# Substitutions in a minibinder against an archaeal glycine cleavage H protein

A lone tryptophan sits in one strand of the target site, amid a phenylalanine, small nonpolar residues and charges of both signs. The target is a probable glycine cleavage system H protein from Sulfolobaceae, and its partner is an 83-residue minibinder. All structures and binding outcomes here come from computation, not from measurement.

Target sequence: MAEVYGFKFPEDLLYDAEKHVWAKLENGNVITLGITDLGQYMIGRIFAVEPKEIGAKINSRTPVFTLESAKWVGKFRFPVEGEVIDVNKELIDHPEKINEDPYNAWIVKIKVEKIPQNFKPFSEVKSYFEKEGERIAKR

Starting binder: GVEDLSKEEAKKLVSQLKEVRKDFGKEMGISEDEVYEFFAKKANKEVAEEIMNYSKKEFKKWKKENKKRLIEMYEEFLKEKNQ

The two are predicted to dock like this:
Amino acid sequence: MAEVYGFKFPEDLLYDAEKHVWAKLENGNVITLGITDLGQYMIGRIFAVEPKEIGAKINSRTPVFTLESAKWVGKFRFPVEGEVIDVNKELIDHPEKINEDPYNAWIVKIKVEKIPQNFKPFSEVKSYFEKEGERIAKR
Amino acid sequence: GVEDLSKEEAKKLVSQLKEVRKDFGKEMGISEDEVYEFFAKKANKEVAEEIMNYSKKEFKKWKKENKKRLIEMYEEFLKEKNQ
């Protein structure tokens, strides 16, 4: 478990750093997606999570999930072609689990045709998270 | 503040915010993506803080009275984006 300005980053996950999204590679070309510790801090208390429905076909233009807090709302897209195969229904009634336990509060699982290149090992994106953490600490 | 809302209050607020965003998109004839960018960067927090304690009746009144204000905020957002 790596740590940057008090924010935790499991070293066995992949990261889309600019989107603050973690990915876990599963068997069968499946990726599990969630929000990083730093991401949930920046978004604030999450009031709603809206994943795409199971069975939905996705491409780079398809929002895979939407998050909403009081101060922020956003759609999450990824450079993937595939299908949503599972959604974490607990987050419909308990979206705050993302704030409380971000690395266990997975949002969606997608079966992809090709593992997307935007998700990098922590070692390759550590400097991005260090810069973001520094900006927050200086505010 | 909004951080102290109950789960039921937060669900109500999210529903009201979605309605505001949907109505604004229709009013302006812009895409959902453009509406979400505007609200993410400019409007969502301010609107949320204003309406968080409103009844359904107060919220309906607020929507009617604040259409022009939201348009002005959007025009300001566009100017900032073009700098």

The binder meets the target through its N-terminal loop and its first two helices. Each round makes one or more substitutions in the best design so far, called the incumbent, and compares the variant with it.

## Round 1: R21V

R21V, in the binder's first helix, is predicted to destabilize the complex severely. R21 forms a salt bridge with target E68 and lies against target V73, while the valine variant has no reliable modelled placement. Valine is short and uncharged, so it probably can neither span the gap nor pair with the carboxylate. The starting design remains the incumbent.

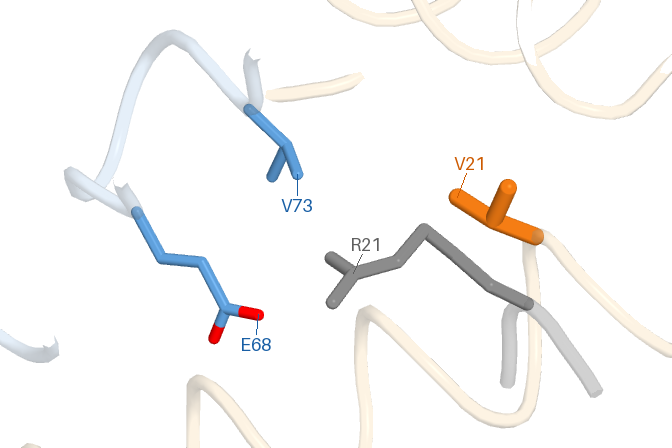
R21V beside target E68 and V73, with the old side chain in gray, the new one in orange and target residues in blue. Here and below, any dashes link polar atoms that lie close in one sampled model; the description keeps to bonds found in a majority of the models.

## Round 2: K11I and E32A

Together, K11I and E32A give a large predicted loss and are dropped. Binder K11, in the first helix, pairs with target D93, and binder E32, in the second, rests against target K75 and pairs with its charge. Neither replacement can form a salt bridge, and the variant's binding mode is uncertain. The pair does not reveal which removal costs more.

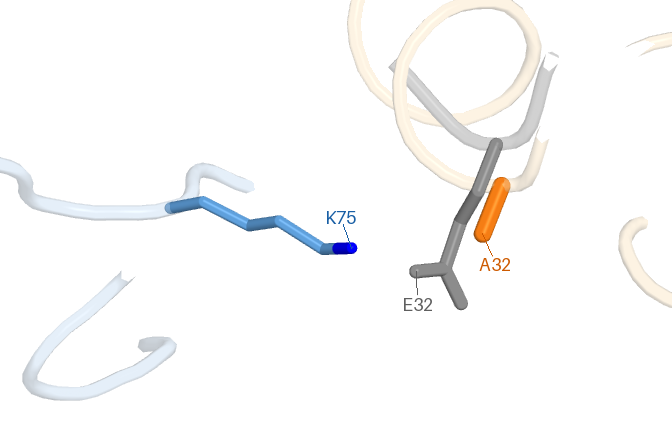
E32A shown with target K75.

## Round 3: L5R

With L5R in the binder's N-terminal loop, predicted affinity falls sharply. L5 hydrogen-bonds to target R45 through its backbone, which arginine could also do, yet the variant cannot be placed with confidence. A new positive charge near R45 may be repelled, or the leucine may help hold the loop in shape. L5 stays.

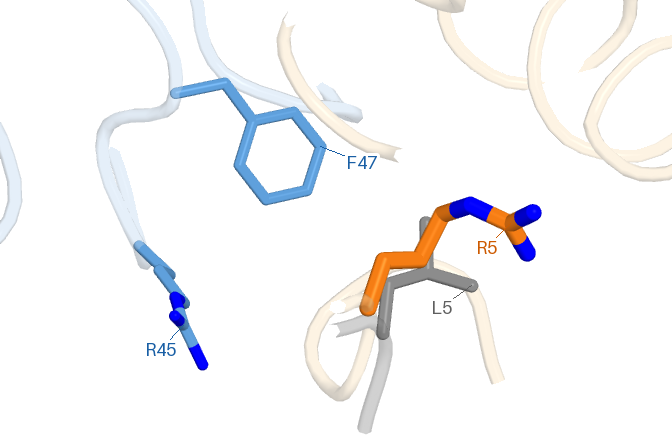
L5R shown with target R45 and F47.

## Round 4: K45L

K45L, in the binder's second helix, is predicted to stabilize the complex substantially. The original lysine lies against target K71, bringing like charges together. Leucine keeps that contact, adds packing on target A70, and comes with a hydrogen bond between its backbone and that of A70. Removing the repulsion while covering nonpolar surface plausibly lets the helix sit more snugly on this loop. The variant becomes the incumbent.

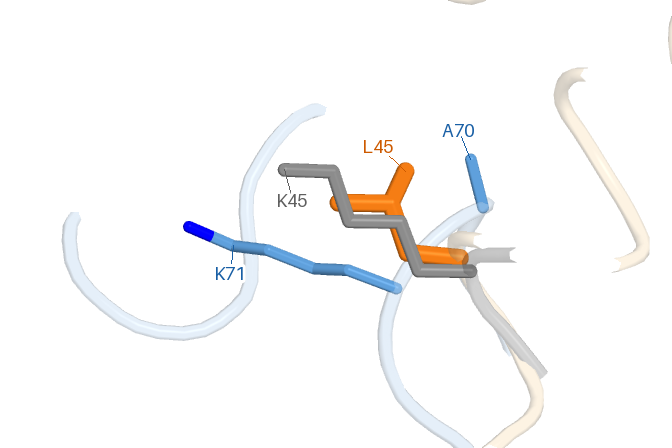
K45L shown with target A70 and K71.

## Round 5: D33N

The D33N variant ranks lower than the incumbent. From the binder's second helix, D33 makes salt bridges with target K75 and R77, whereas asparagine retains only a hydrogen bond to R77. The side chains are nearly the same shape, which points to the negative charge as the useful feature. Aspartate is kept.

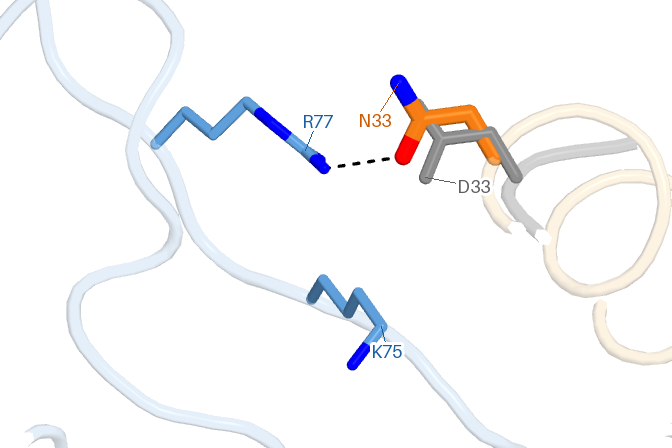
D33N shown with target K75 and R77.

## Round 6: E32F and Y36R

Combining E32F with Y36R underperforms by a wide margin in silico. In the incumbent's second helix, E32 pairs with target K75 and Y36 covers target V73 and K75. The variant yields no dependable arrangement. It removes an acid and adds a base beside a target lysine, a likely electrostatic mismatch, although neither substitution is tested alone. Both are discarded.

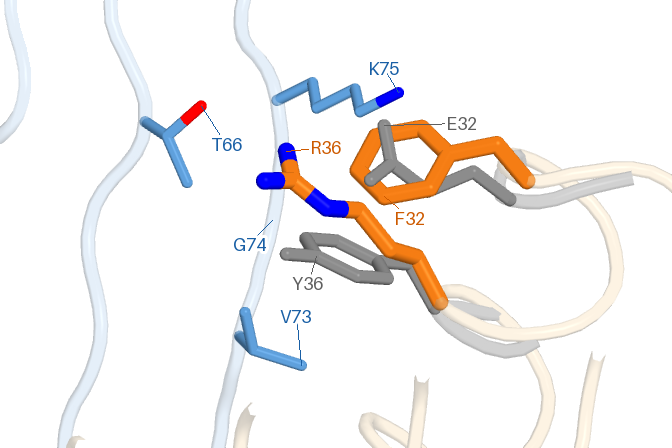
Y36R and E32F overlaid on the earlier design's pose, with target T66, V73, G74 and K75.

## Round 7: L5I and A40L

L5I with A40L produces a predicted loss. In the binder's loop, I5 keeps the backbone hydrogen bond to target R45 and picks up contact with target F47. In the second helix, L40 leans on target W72, as alanine does. These contacts do not explain the decline, and the incumbent stands.

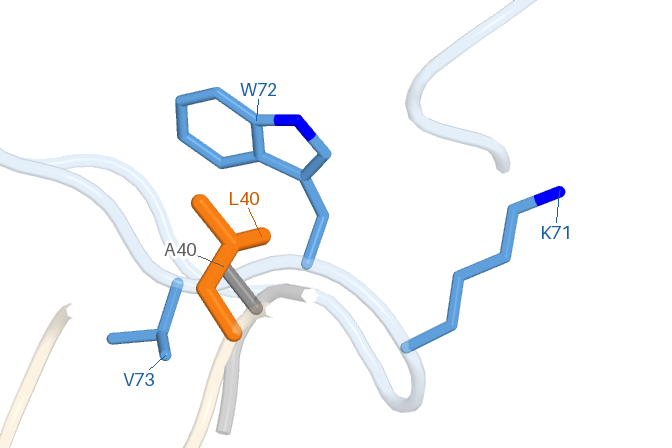
A40L shown with target K71, W72 and V73.

## Round 8: L17K and N44V

Predicted affinity falls steeply with L17K and N44V. Binder L17, in the first helix, only grazes target E68, while lysine forms a salt bridge with it and hydrogen-bonds to the backbone of target S69 and A70. In the second helix, V44 still touches target K71 but gives up the bonds N44 makes to that same backbone.

The neighbors change too. Binder A40 moves from target W72 to V73, L45 loses its backbone bond to target A70, and binder A48 loses its contact with A70. The second helix appears to be displaced, at a cost the new salt bridge may not repay. Neither substitution is carried forward.

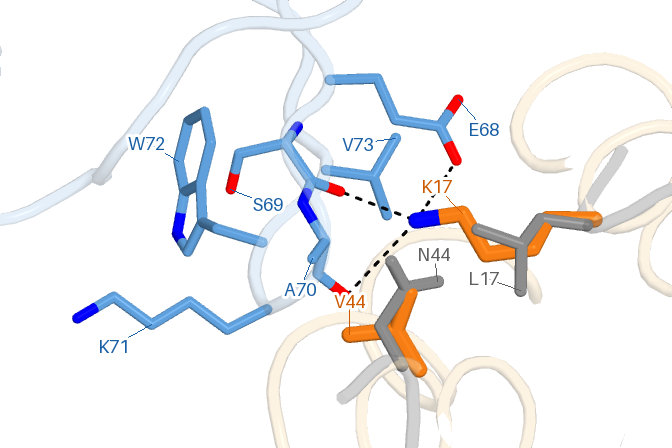
N44V and L17K shown with target E68, S69, A70, K71, W72 and V73.

## Round 9: L45A

Trimming the binder side chain with L45A ranks far lower. Alanine still touches target K71, but both the packing on target A70 and the backbone bond to it disappear. Since alanine is also uncharged, leucine's advantage over lysine probably involves nonpolar bulk as well as charge removal. L45 is retained.

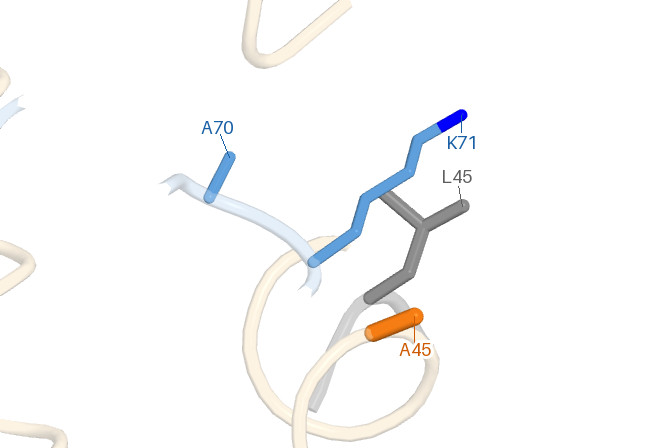
L45A shown with target A70 and K71.

## Round 10: L13E

L13E, in the binder's first helix, brings a large predicted loss. L13 makes only marginal contact with target F47, yet the glutamate variant has no well-defined position on the target. A carboxylate may be costly beside the aromatic ring, or leucine may support the binder's own fold. The incumbent is unchanged.

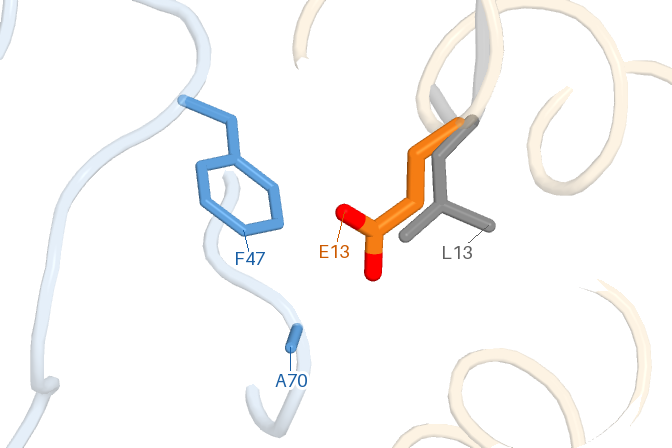
L13E overlaid on the earlier design's pose, with target F47 and A70.

## Round 11: R21E

The charge reversal R21E is predicted to destabilize the complex greatly. Binder R21 pairs with target E68 and touches V73, while the variant has no trustworthy placement. Glutamate would presumably repel E68. Both valine and glutamate fare poorly here, suggesting a need for a long, positive side chain, so arginine stays.

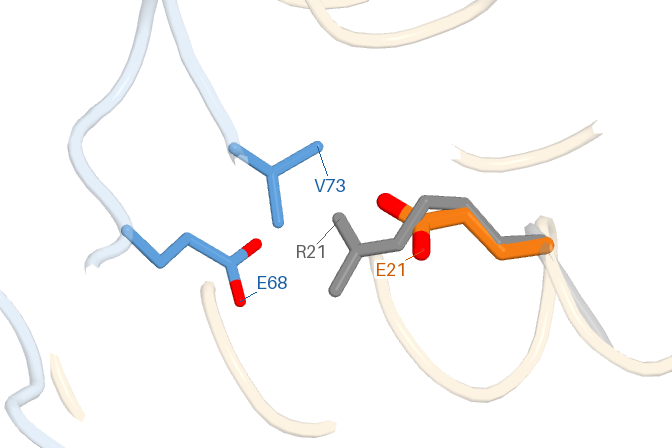
R21E overlaid on the earlier design's pose, with target E68 and V73.

## Round 12: A48L

A48L underperforms badly in silico and is set aside. Binder A48, in the second helix, sits against target A70, and with leucine the complex can no longer be modelled confidently. Two alanines in contact imply a close approach, probably leaving no room for a larger side chain.

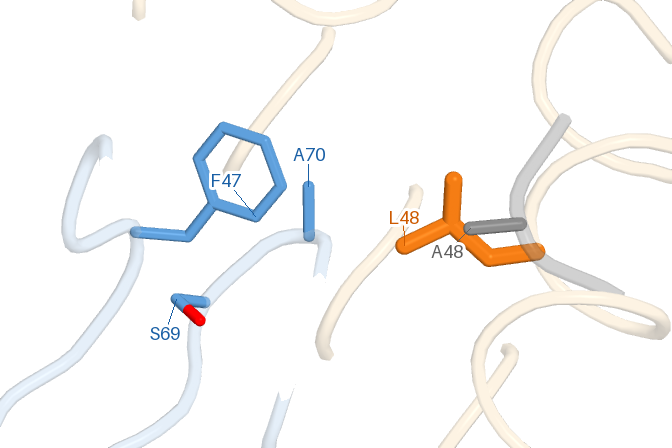
A48L shown with target F47, S69 and A70.

## Round 13: V14S

For V14S, predicted affinity falls. From the binder's first helix, V14 nestles against target F47, A48 and E68. Serine exchanges that packing for a hydrogen bond to E68, while binder L13 gains contact with F47 and binder A40 leaves target W72. The polar bond seems a poor trade for covering this largely nonpolar patch, and valine is kept.

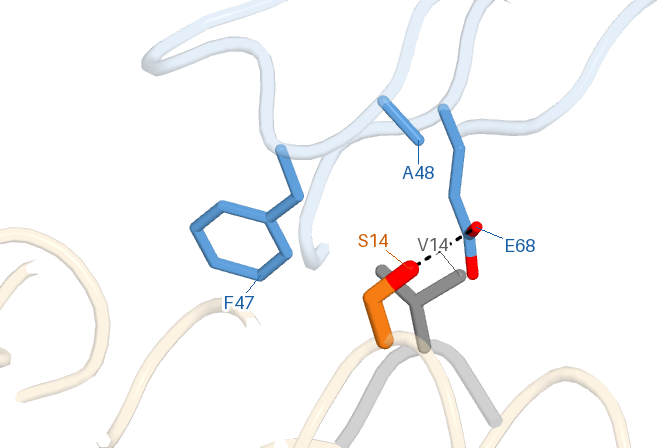
V14S shown with target F47, A48 and E68.

## Round 14: V2N

The V2N variant ranks below the incumbent and is dropped. Either side chain in the binder's N-terminal loop touches target A70, so the contacts offer no clear explanation. A polar amide may simply suit alanine's methyl group less well than valine does.

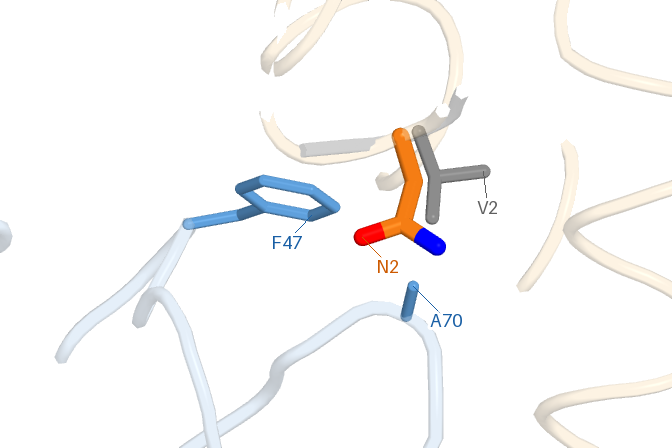
V2N shown with target F47 and A70.

## Round 15: Y36M and L45M

Y36M and L45M together are predicted to destabilize the complex. Binder M36 keeps tyrosine's contacts with target V73 and K75 and adds G74, while M45 reproduces leucine's contacts with target A70 and K71. No contact is lost to account for the result, though flexible methionines may pay more to become ordered. The incumbent keeps Y36 and L45.

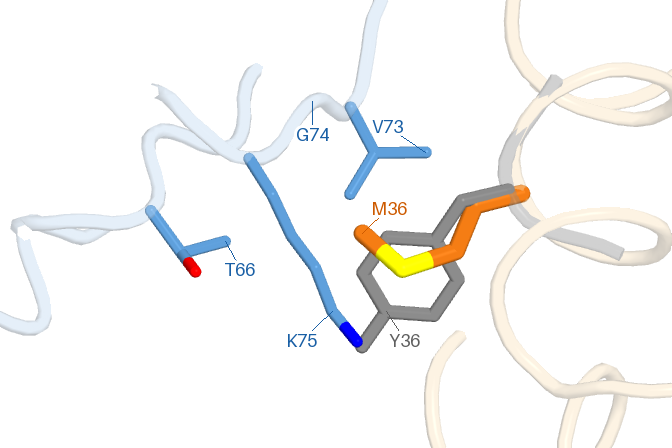
Y36M shown with target T66, V73, G74 and K75.

## Round 16: K7R and K18R

K7R and K18R, both in the binder's first helix, give a predicted gain. K7 hydrogen-bonds to target H94 and pairs with E96. R7 instead bonds to the backbone of target F47, I92 and D93 and rests on P95. At binder position 18, lysine pairs with target E50 alone, whereas arginine lies against both E50 and E68 and forms salt bridges with them.

Arginine's broad guanidinium group can engage several acceptors at once, which may help at either position, but the credit cannot be divided. Both substitutions enter the incumbent.

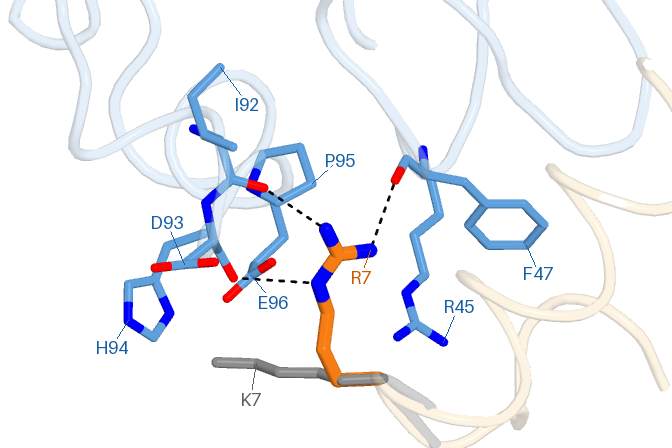
K7R shown with target R45, F47, I92, D93, H94, P95 and E96.

## Round 17: N44Q

N44Q outperforms the incumbent in silico and is carried forward. Binder N44 hydrogen-bonds to the backbone of target S69 and A70. Glutamine keeps the S69 bond, exchanges the A70 bond for one to target E68, and lies along target K71, W72 and V73. Binder R18 stops packing against target E50 but keeps its salt bridges. The extra methylene probably extends the amide's reach while preserving the hydrogen bonding that valine could not offer in round 8.

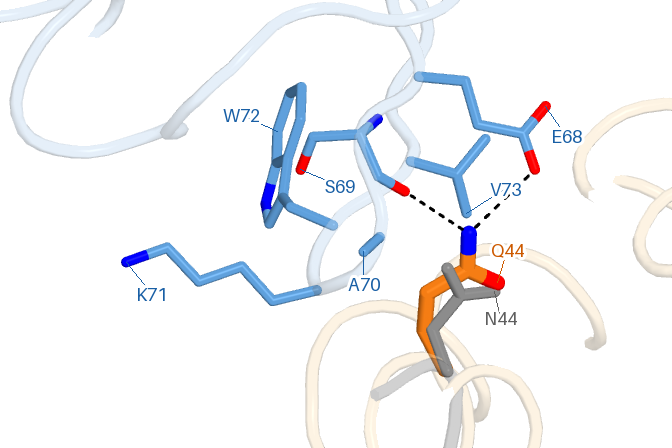
N44Q shown with target E68, S69, A70, K71, W72 and V73.

## Round 18: E3Y and D33W

E3Y with D33W ranks much lower, and both are discarded. Binder E3, in the N-terminal loop, hydrogen-bonds with target R45, while tyrosine only brushes R45 and K71. Binder W33 lies against target P63, K75 and R77 but lacks aspartate's salt bridges. Binder R7 also loses its bonds to target F47 and I92 and its contact with P95. Aromatic bulk seems a poor replacement for acids on this basic surface, though the individual costs are unknown.

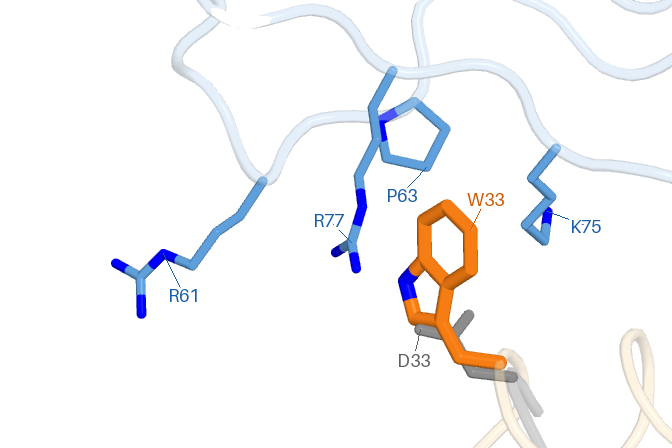
D33W shown with target R61, P63, K75 and R77.

## The resulting design

The best design overall is the round 17 variant, carrying K7R, K18R, N44Q and K45L. It ranks far higher than the start, and its predicted interface is confident. In this model, L45 still packs on target A70 and K71, although the backbone bond seen in round 4 is absent.

Final binder: GVEDLSREEAKKLVSQLREVRKDFGKEMGISEDEVYEFFAKKAQLEVAEEIMNYSKKEFKKWKKENKKRLIEMYEEFLKEKNQ

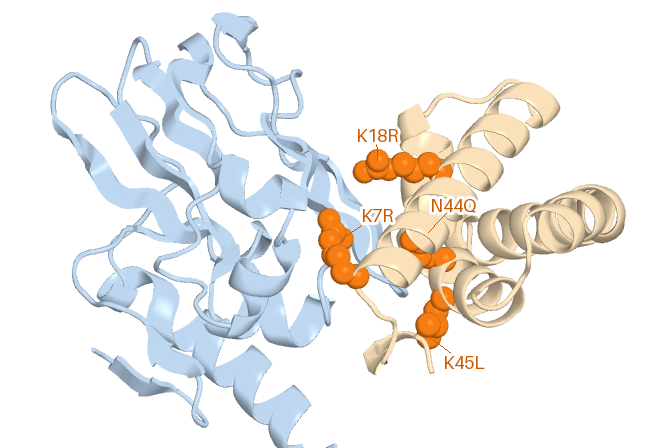
The whole final complex, with the target in pale blue, the binder in pale orange and side chains that differ from the start as orange spheres.

## What this target wants from a binder

The predictions favor matched charges along the target's strands. Binder R21 and R18 face target E68, with R18 also reaching E50, while binder D33 and E32 face target K75, with D33 also reaching R77. Single substitutions support the charges at positions 21 and 33 most directly. R7, bonding to target backbone around F47, I92 and D93, is favored in combination with R18.

Around target F47 and A70, the predictions favor nonpolar side chains of the appropriate size: valine at binder positions 2 and 14, leucine at 5, 13 and 45, and a small alanine at 48. Position 44 does best with glutamine, whose amide reaches target E68 and S69. Y36 covers target V73 and K75, though it is only ever replaced as part of a pair.

The computed results argue against removing the paired charges, placing lysine beside target K71, putting polar or charged groups at the nonpolar positions, shrinking L45 or enlarging A48.